Biochemist: An isoleucine stands out among the alanines of one helix in our target, a nucleoside-diphosphate-sugar epimerase from Actinomycetes.

The target sequence is MIRASKVHGIGTAQAREWVFVKRILDERKTVFLAREGRDINHTTAAANTAALIEQVARIPGRRILNSADPDAPSALEICRTVAQHFGSQWQEILLADDVDPELGAHPWTAVHPVVLETSASLALGYRPVGNYAETIGAELDWLIANPAERPDDDDPFFTGLFDYASENRHLV

The starting minibinder, 84 residues long, is MSEEEKKLIKALEKLVKALAKRKSGESSREIIDLALEVIKLAQKYAKESGEDQTMSEESPSSDGSSSVRFTITFSDDEFEFKLS

The two are predicted to dock like this:
């Protein structure tokens, strides 16, 4: 059995990084992150999961294995990775824990850090194709190049994540 | 049956057939590419269906000694794979 969580890559169902890509396309000068962007919810490149499936298929036996990127970036590190990819220089507004969490909400929310152990997978000979920063760039470029593949404006997964009016009021 | 469900079933059949044909210990770019396609189609189908789903395909091994079964269980933005 292989478990995978927070899967990313071209053509996956949840393009979570759209939360930052849309801000760049909308020319926002600030980005808000609830809980100071400390949340960790372990990311998984689809290509890393595929490499693990191929490796496990060569070795008979019953196992429970985790698929995850070799790093576990925080929401802030994800934000900076996306900004760096596009050369964006937005001001980071890192909100304290007692501020309304809907201001600066993002798709990697985790009250307790979620970090998956992959040592059993590595011991079987699994080798990831890359870490988060090395694997996300293709999806970021794909979202720019393919407007029809971007999340719809009314996609319920992103509800409340683009409340620019509330952000503008906070910046006064 | 939705178009995305049909594509997923076909991709899963291809993956299981490739797994059943492989030689022990041999790395395969074909299997990696088929697995990646299954992951992407499962993600798309989960988004369209809005429900937890379980799909399984089985193929006799090429030497006829056993069978290969690949099961996926998927929901919102998470999924599990079982190979036996």
């Amino acid at each position: 059995m292989i478990r995978a969580s927070k899967v990313h890559g071209i053509g996956t169902a949840q393009a979570r990084e759209w939360v930052f890509v849309k801000r760049i396309l909308d020319e926002r000068k600030t980005v808000f992150l609830a809980r100071e962007g400390r949340d960790i919810n372990h990311t998984t490149a689809a290509a890393n999961t595929a490499a693990l499936i191929e490796q496990v298929a060569r070795i008979p036996g019953r196992r429970i294995l985790n698929s995850a990127d070799p790093d576990a970036p925080s929401a802030l590190e994800i934000c900076r990775t996306v900004a760096q990819h596009f050369g964006s220089q937005w001001q980071e507004i890192l909100l304290a824990d007692d501020v309304d969490p809907e201001l600066g909400a993002h798709p990697w929310t985790a009250v307790h850090p979620v970090v998956l152990e992959t040592s059993a997978s590595l011991a079987l000979g699994y080798r990831p194709v890359g870490n988060y920063a090395e694997t996300i760039g293709a999806e970021l470029d794909w979202l720019i190049a393919n407007p029809a593949e971007r999340p719809d404006d009314d996609d319920p997964f992103f509800t409340g994540l683009f409340d620019y009016a509330s952000e503008n009021r906070h910046l006064v | 049956m939705s178009e995305e469900e049909k594509k997923l079933i076909k991709a899963l059949e291809k993956l299981v057939k490739a797994l059943a044909k492989r030689k022990s210990g041999e790395s395969s770019r074909e299997i990696i590419d088929l697995a990646l396609e299954v992951i992407k189609l499962a993600q798309k189908y989960a988004k369209e269906s809005g429900e937890d789903q379980t799909m399984s395909e089985e193929s006799p091994s090429s030497d006829g000694s056993s069978s290969v079964r690949f099961t996926i269980t998927f929901s919102d933005d998470e999924f599990e794979f079982k190979l036996s």

How do they meet?

Structural biologist: Every structure here comes from a model, and every effect on binding is computed from it, not measured. The binder's second helix lies against that isoleucine, Ile53, while its third strand pairs with the target's N-terminal strand.

Biochemist: The first step mutates the binder with Arg22Tyr/Ile39Val. What happens?

Structural biologist: Loop residue Arg22 touches target Ala57 and Arg58, and helical Ile39 rests on target Thr49 and Ala50. The pair scores below the start, which remains the incumbent, our best design so far. No reliable pose emerges to show why.

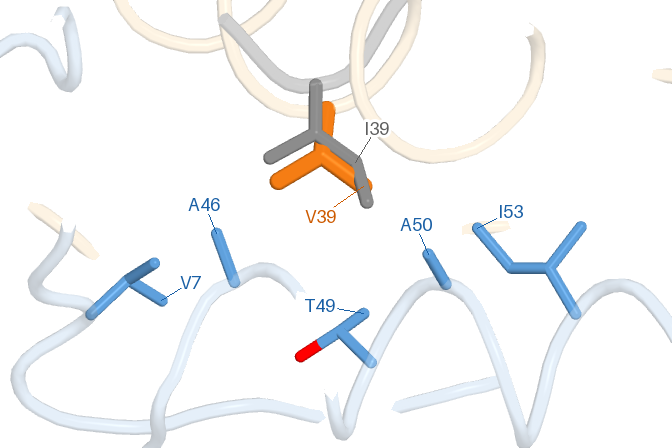
Ile39Val, with the old side chain gray, the new one orange, and target residues including Thr49 and Ala50 blue. Throughout, dashed lines are the polar contacts of just the one model drawn; the text counts only contacts that most of the models share.

Biochemist: And Ser24Trp/Ala35Arg/Glu78Arg?

Structural biologist: Loop Ser24 grazes target Arg58, helical Ala35 sits against target Ala50 and Ile53, and strand Glu78 skims target Ala4 to Lys6. Predicted binding is reduced, and the placement is uncertain. Arginine may crowd position 35, but that mutation isn't isolated.

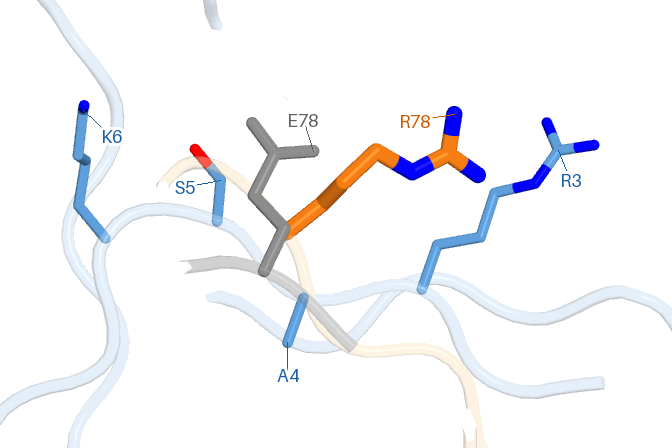
Glu78Arg beside target Arg3 through Lys6.

Biochemist: What about Arg22Met/Phe81Val?

Structural biologist: Arg22 hydrogen-bonds to target Ala57's backbone; strand Phe81 pairs with target Ile2 and covers Thr49 and Ile53. This scores above the incumbent and replaces it. Met22 lies along target Glu54, Ala57 and Arg58, while Val81 keeps the pairing and the Ile53 contact. Methionine's flexibility or valine's preference for strands could contribute.

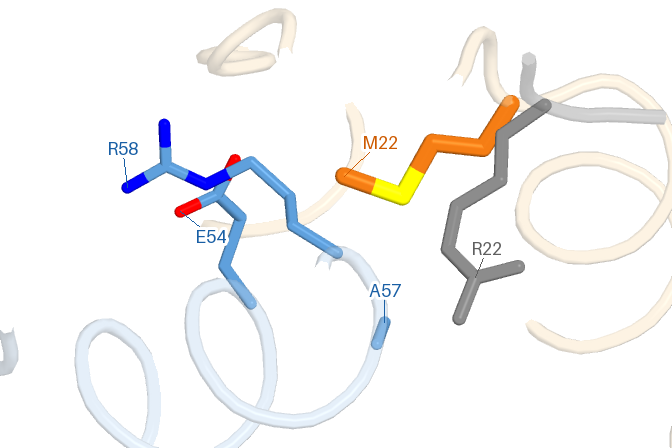
Arg22Met with target Glu54, Ala57 and Arg58.

Biochemist: How does Asp77Leu fare?

Structural biologist: This loop aspartate forms salt bridges with target Lys6 and Arg16. The mutant scores far below the incumbent. It has no dependable pose, probably because leucine cannot complement those positive charges.

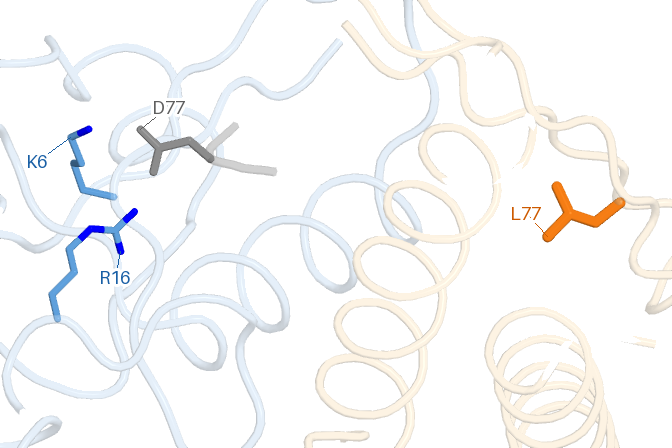
Asp77Leu, laid onto the earlier pose, with target Lys6 and Arg16.

Biochemist: And Gln43Met?

Structural biologist: Gln43, on the second helix, touches target Val7 and Ala13. Predicted binding is improved, so the mutation stays. Met43 contacts Val7, whose hydrocarbon side chain plausibly prefers a nonpolar neighbour to an amide.

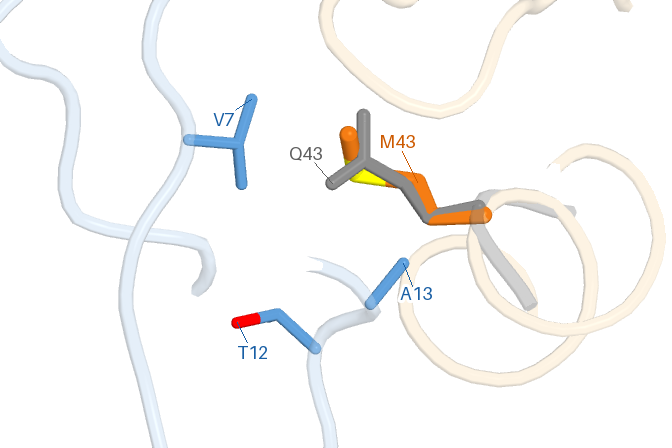
Gln43Met near target Val7, Thr12 and Ala13.

Biochemist: What does Ile32Gln do?

Structural biologist: Ile32, on the same helix, leans on target Glu54. Glutamine scores above it and is carried forward. It reaches target Ala51 as well, and a polar group may sit more comfortably beside the glutamate.

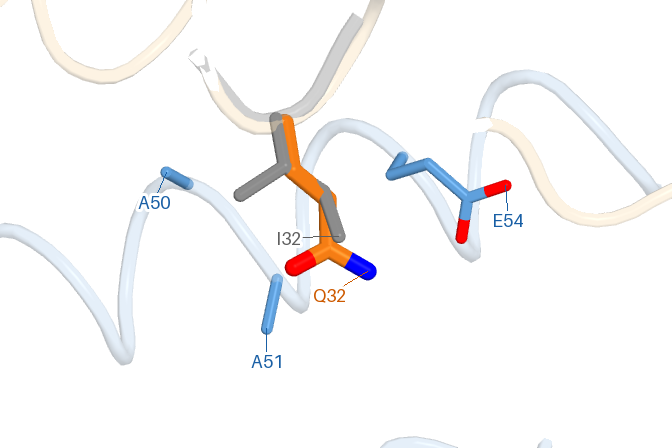
Ile32Gln with target Ala50, Ala51 and Glu54.

Biochemist: The next step is Leu36Ile/Asp77Phe/Val81Phe.

Structural biologist: Helical Leu36 touches target Ala46, Asp77 bridges target Lys6 and Arg16, and Val81 meets target Ile2 and Ile53. Predicted binding is greatly reduced. The binder shifts: Ile36 meets target Ala47 and Ala50, and neither phenylalanine finds a lasting partner. Losing the aspartate is a likely cause, given Asp77Leu, though the others may contribute.

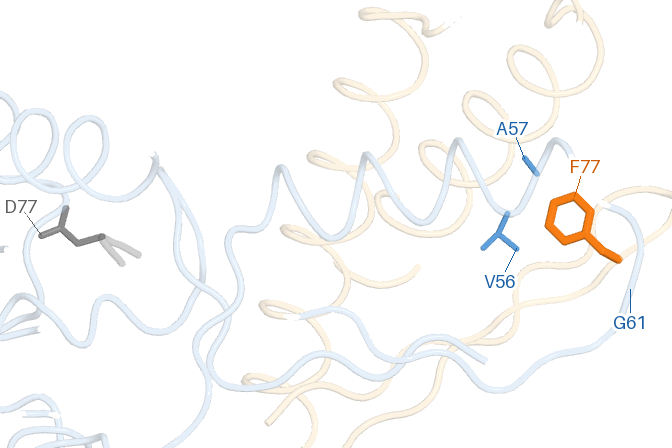
Asp77Phe, with the old binder laid onto the new pose, and target Val56, Ala57 and Gly61.

Biochemist: And Asp76Ile?

Structural biologist: Loop Asp76 hydrogen-bonds to target Gln14. The variant scores above the incumbent and takes over. Ile76 touches target Phe157, and its backbone bonds to target Arg16, while the binder's helix gains contacts with target Thr12, Ala13 and Ala46. Nonpolar packing against the aromatic ring may help.

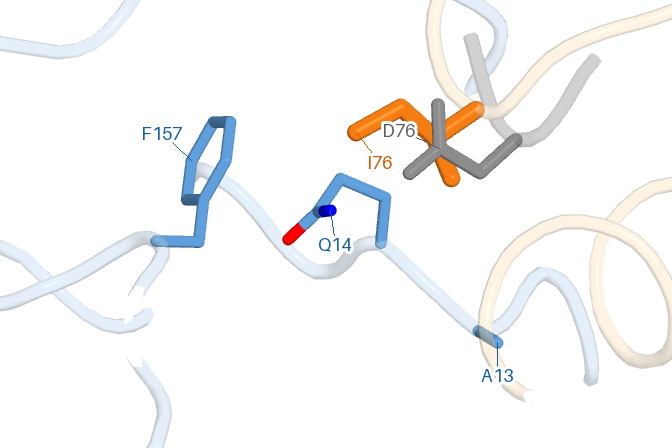
Asp76Ile with target Ala13, Gln14 and Phe157.

Biochemist: What about Phe74Gln?

Structural biologist: Phe74, on the second strand, has no persistent contact with the target. Glutamine scores far below it. It has none either, and the scattered contact changes elsewhere don't explain so large a drop. Perhaps the phenylalanine supports the binder's own fold.

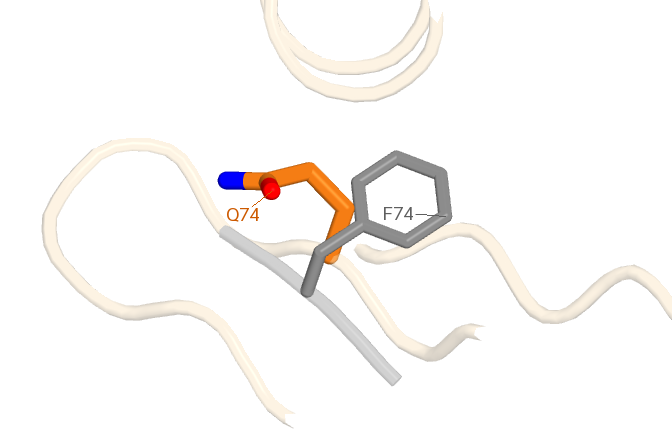
Phe74Gln, with no target residue close enough to draw.

Biochemist: And Lys40Gln?

Structural biologist: Helical Lys40 hydrogen-bonds to the backbone of target Ile10 and touches Gly11. Predicted binding is essentially unchanged, and the incumbent stays. Glutamine makes the same bond, so the charge seems dispensable.

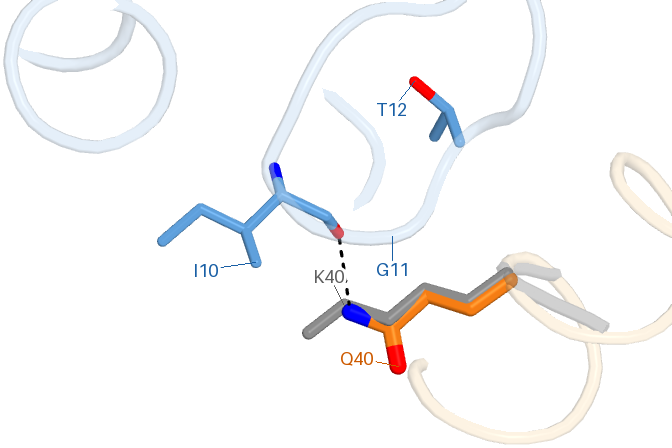
Lys40Gln beside target Ile10, Gly11 and Thr12.

Biochemist: How about Ile31Val/Phe79Leu/Leu83Ile?

Structural biologist: Helical Ile31 touches target Glu54. On the third strand, Phe79 pairs with target Ala4 and touches Thr49, and Leu83 meets target Val56 and Ala57. Predicted binding is improved, and all three are kept. Val31 retains Glu54, Leu79 both pairs with and rests against Ala4, and Ile83 retains Ala57. Compact hydrophobic residues may fit more easily, but their separate effects are unknown.

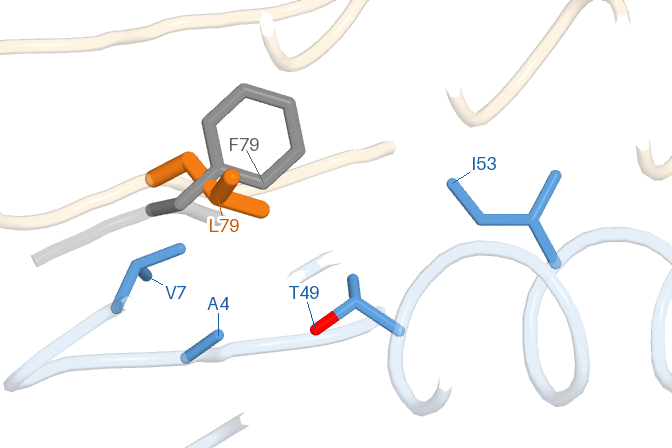
Phe79Leu among target Ala4, Val7, Thr49 and Ile53.

Biochemist: Then Glu80Thr/Ile83Val?

Structural biologist: Strand Glu80 touches target Met1 and forms a salt bridge with target Arg3; Ile83 touches target Ala57. This step scores below the incumbent. Thr80 keeps only Met1, and Val83 loses steady contact, so either the missing charge or the shorter reach could matter.

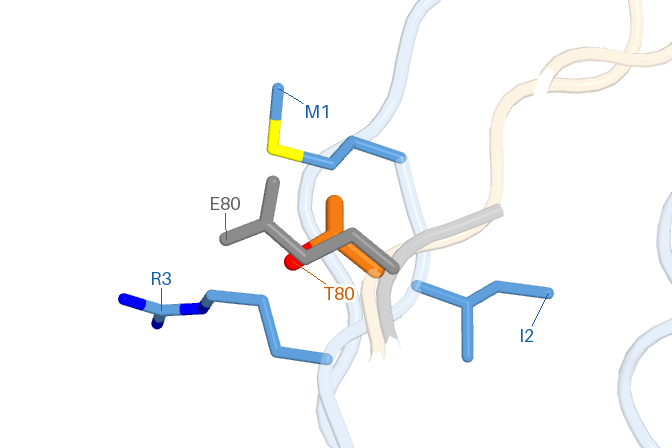
Glu80Thr with target Met1, Ile2 and Arg3.

Biochemist: What does Ser24Glu do?

Structural biologist: Ser24 only brushes target Arg58. The mutant scores level with the incumbent, or nearly so, and isn't kept. Glu24 reaches target Pro60, apparently too peripheral a contact to matter.

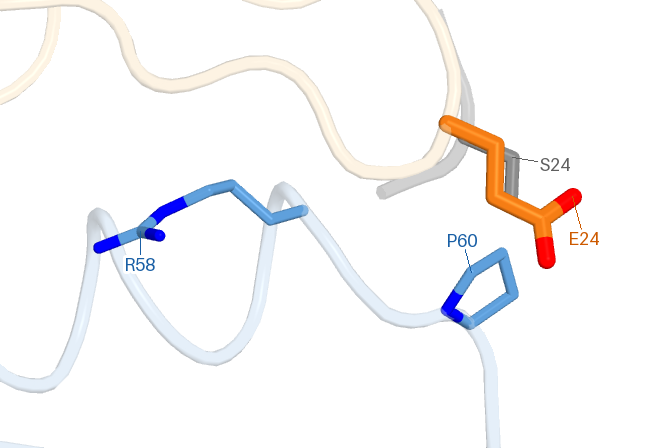
Ser24Glu near target Arg58 and Pro60.

Biochemist: And Lys40Leu/Lys47Ser?

Structural biologist: These helical lysines hydrogen-bond to the target backbone at Ile10 and Ala13, respectively. Predicted binding is about the same, so both lysines remain. Leu40 meets target Gly9 and Ala46, Ser47 hardly reaches the target, and binder Lys44 gains a salt bridge with target Glu149. New contacts may offset the lost bonds.

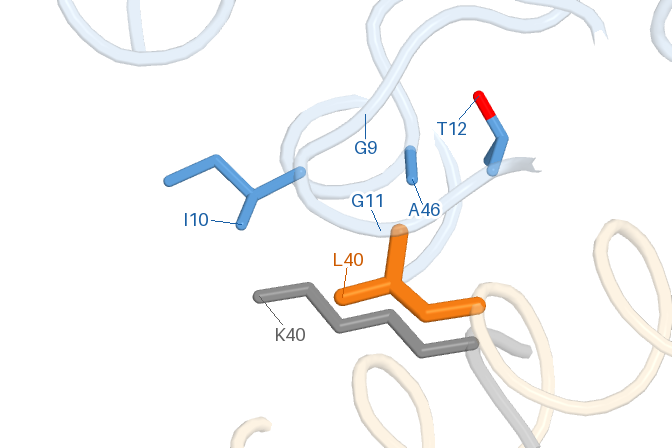
Lys40Leu with target Gly9 through Thr12 and Ala46.

Biochemist: What about Ser56Thr?

Structural biologist: Ser56, on the binder's first strand, has no stable target partner. Predicted binding is effectively unchanged, and serine stays. Threonine finds no partner either, consistent with a mild substitution outside the interface.

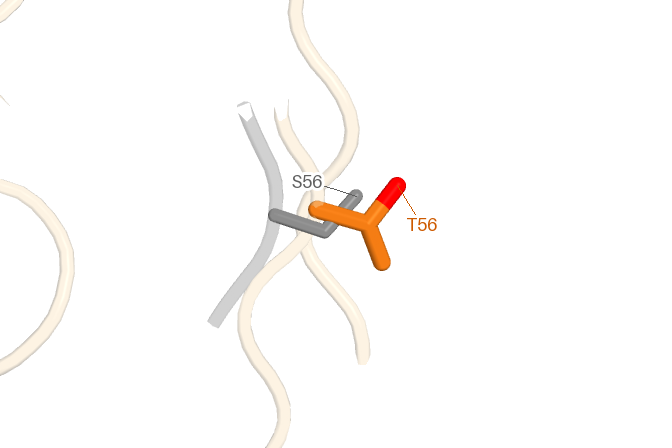
Ser56Thr, with no target residue within drawing range.

Biochemist: And Leu36Met?

Structural biologist: Leu36 rests on target Ala46. Methionine scores below it and is dropped. It touches both Ala46 and Ala47 of the target, so the contacts don't account for the decline.

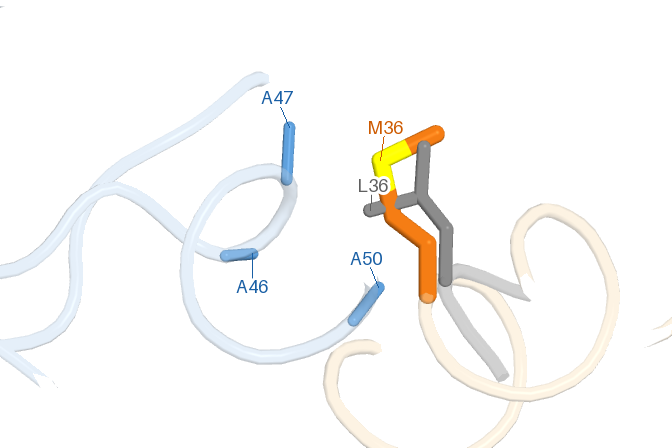
Leu36Met beside target Ala46, Ala47 and Ala50.

Biochemist: How does Glu78Gln/Glu80Lys fare?

Structural biologist: Glu78 lies against target Ser5, and Glu80 against target Met1 and Arg3. Predicted binding is reduced. Gln78 makes only glancing contact, and Lys80 keeps Met1 but loses the Arg3 salt bridge. That loss recalls Glu80Thr, although neither step isolates position 80.

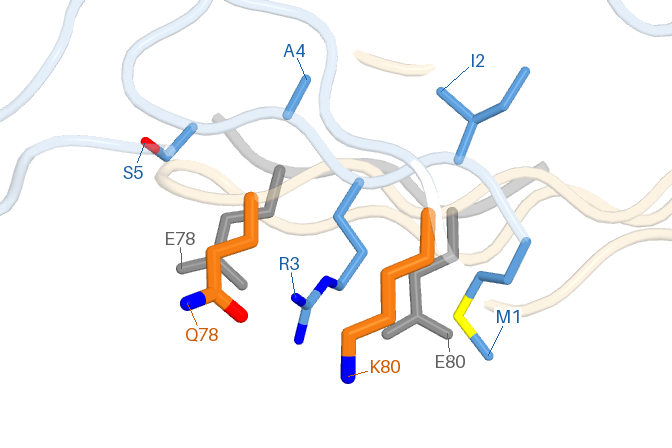
Glu78Gln/Glu80Lys with target Met1 through Ser5.

Biochemist: Which design is best overall?

Structural biologist: The one carrying Arg22Met/Ile31Val/Ile32Gln/Gln43Met/Asp76Ile/Phe79Leu/Phe81Val/Leu83Ile. It scores far above the start, and its interface is predicted with confidence.

Its sequence is MSEEEKKLIKALEKLVKALAKMKSGESSREVQDLALEVIKLAMKYAKESGEDQTMSEESPSSDGSSSVRFTITFSIDELEVKIS

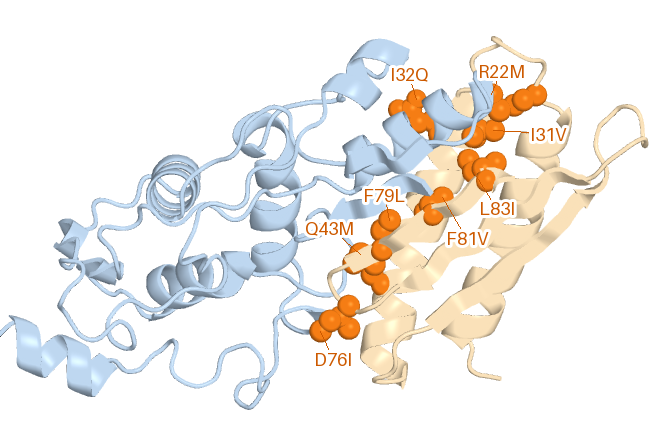
The final complex, with the target pale blue, the binder pale orange and side chains that differ from the start as orange spheres.

Biochemist: So what does this target want from a binder?

Structural biologist: The predictions favor a strand whose backbone pairs with target Ala4 and Ile2 through binder positions 79 and 81, with aliphatic side chains there and at 83. They favor Asp77 facing target Lys6 and Arg16 and, less certainly, Glu80 facing target Arg3.

Against the target helix, they favor small Ala35, hydrophobic Val31, Leu36 and Ile39, and polar Gln32 beside target Glu54, with Met22 over target Ala57 and Arg58. Nonpolar residues are preferred at binder positions 43 and 76, though neither is among the final model's steady contacts. Positions 40 and 47 tolerate the substitutions tried.

Above all, avoid a hydrophobic replacement for binder Asp77, or glutamine in place of Phe74, even though that ring makes no steady contact with the target.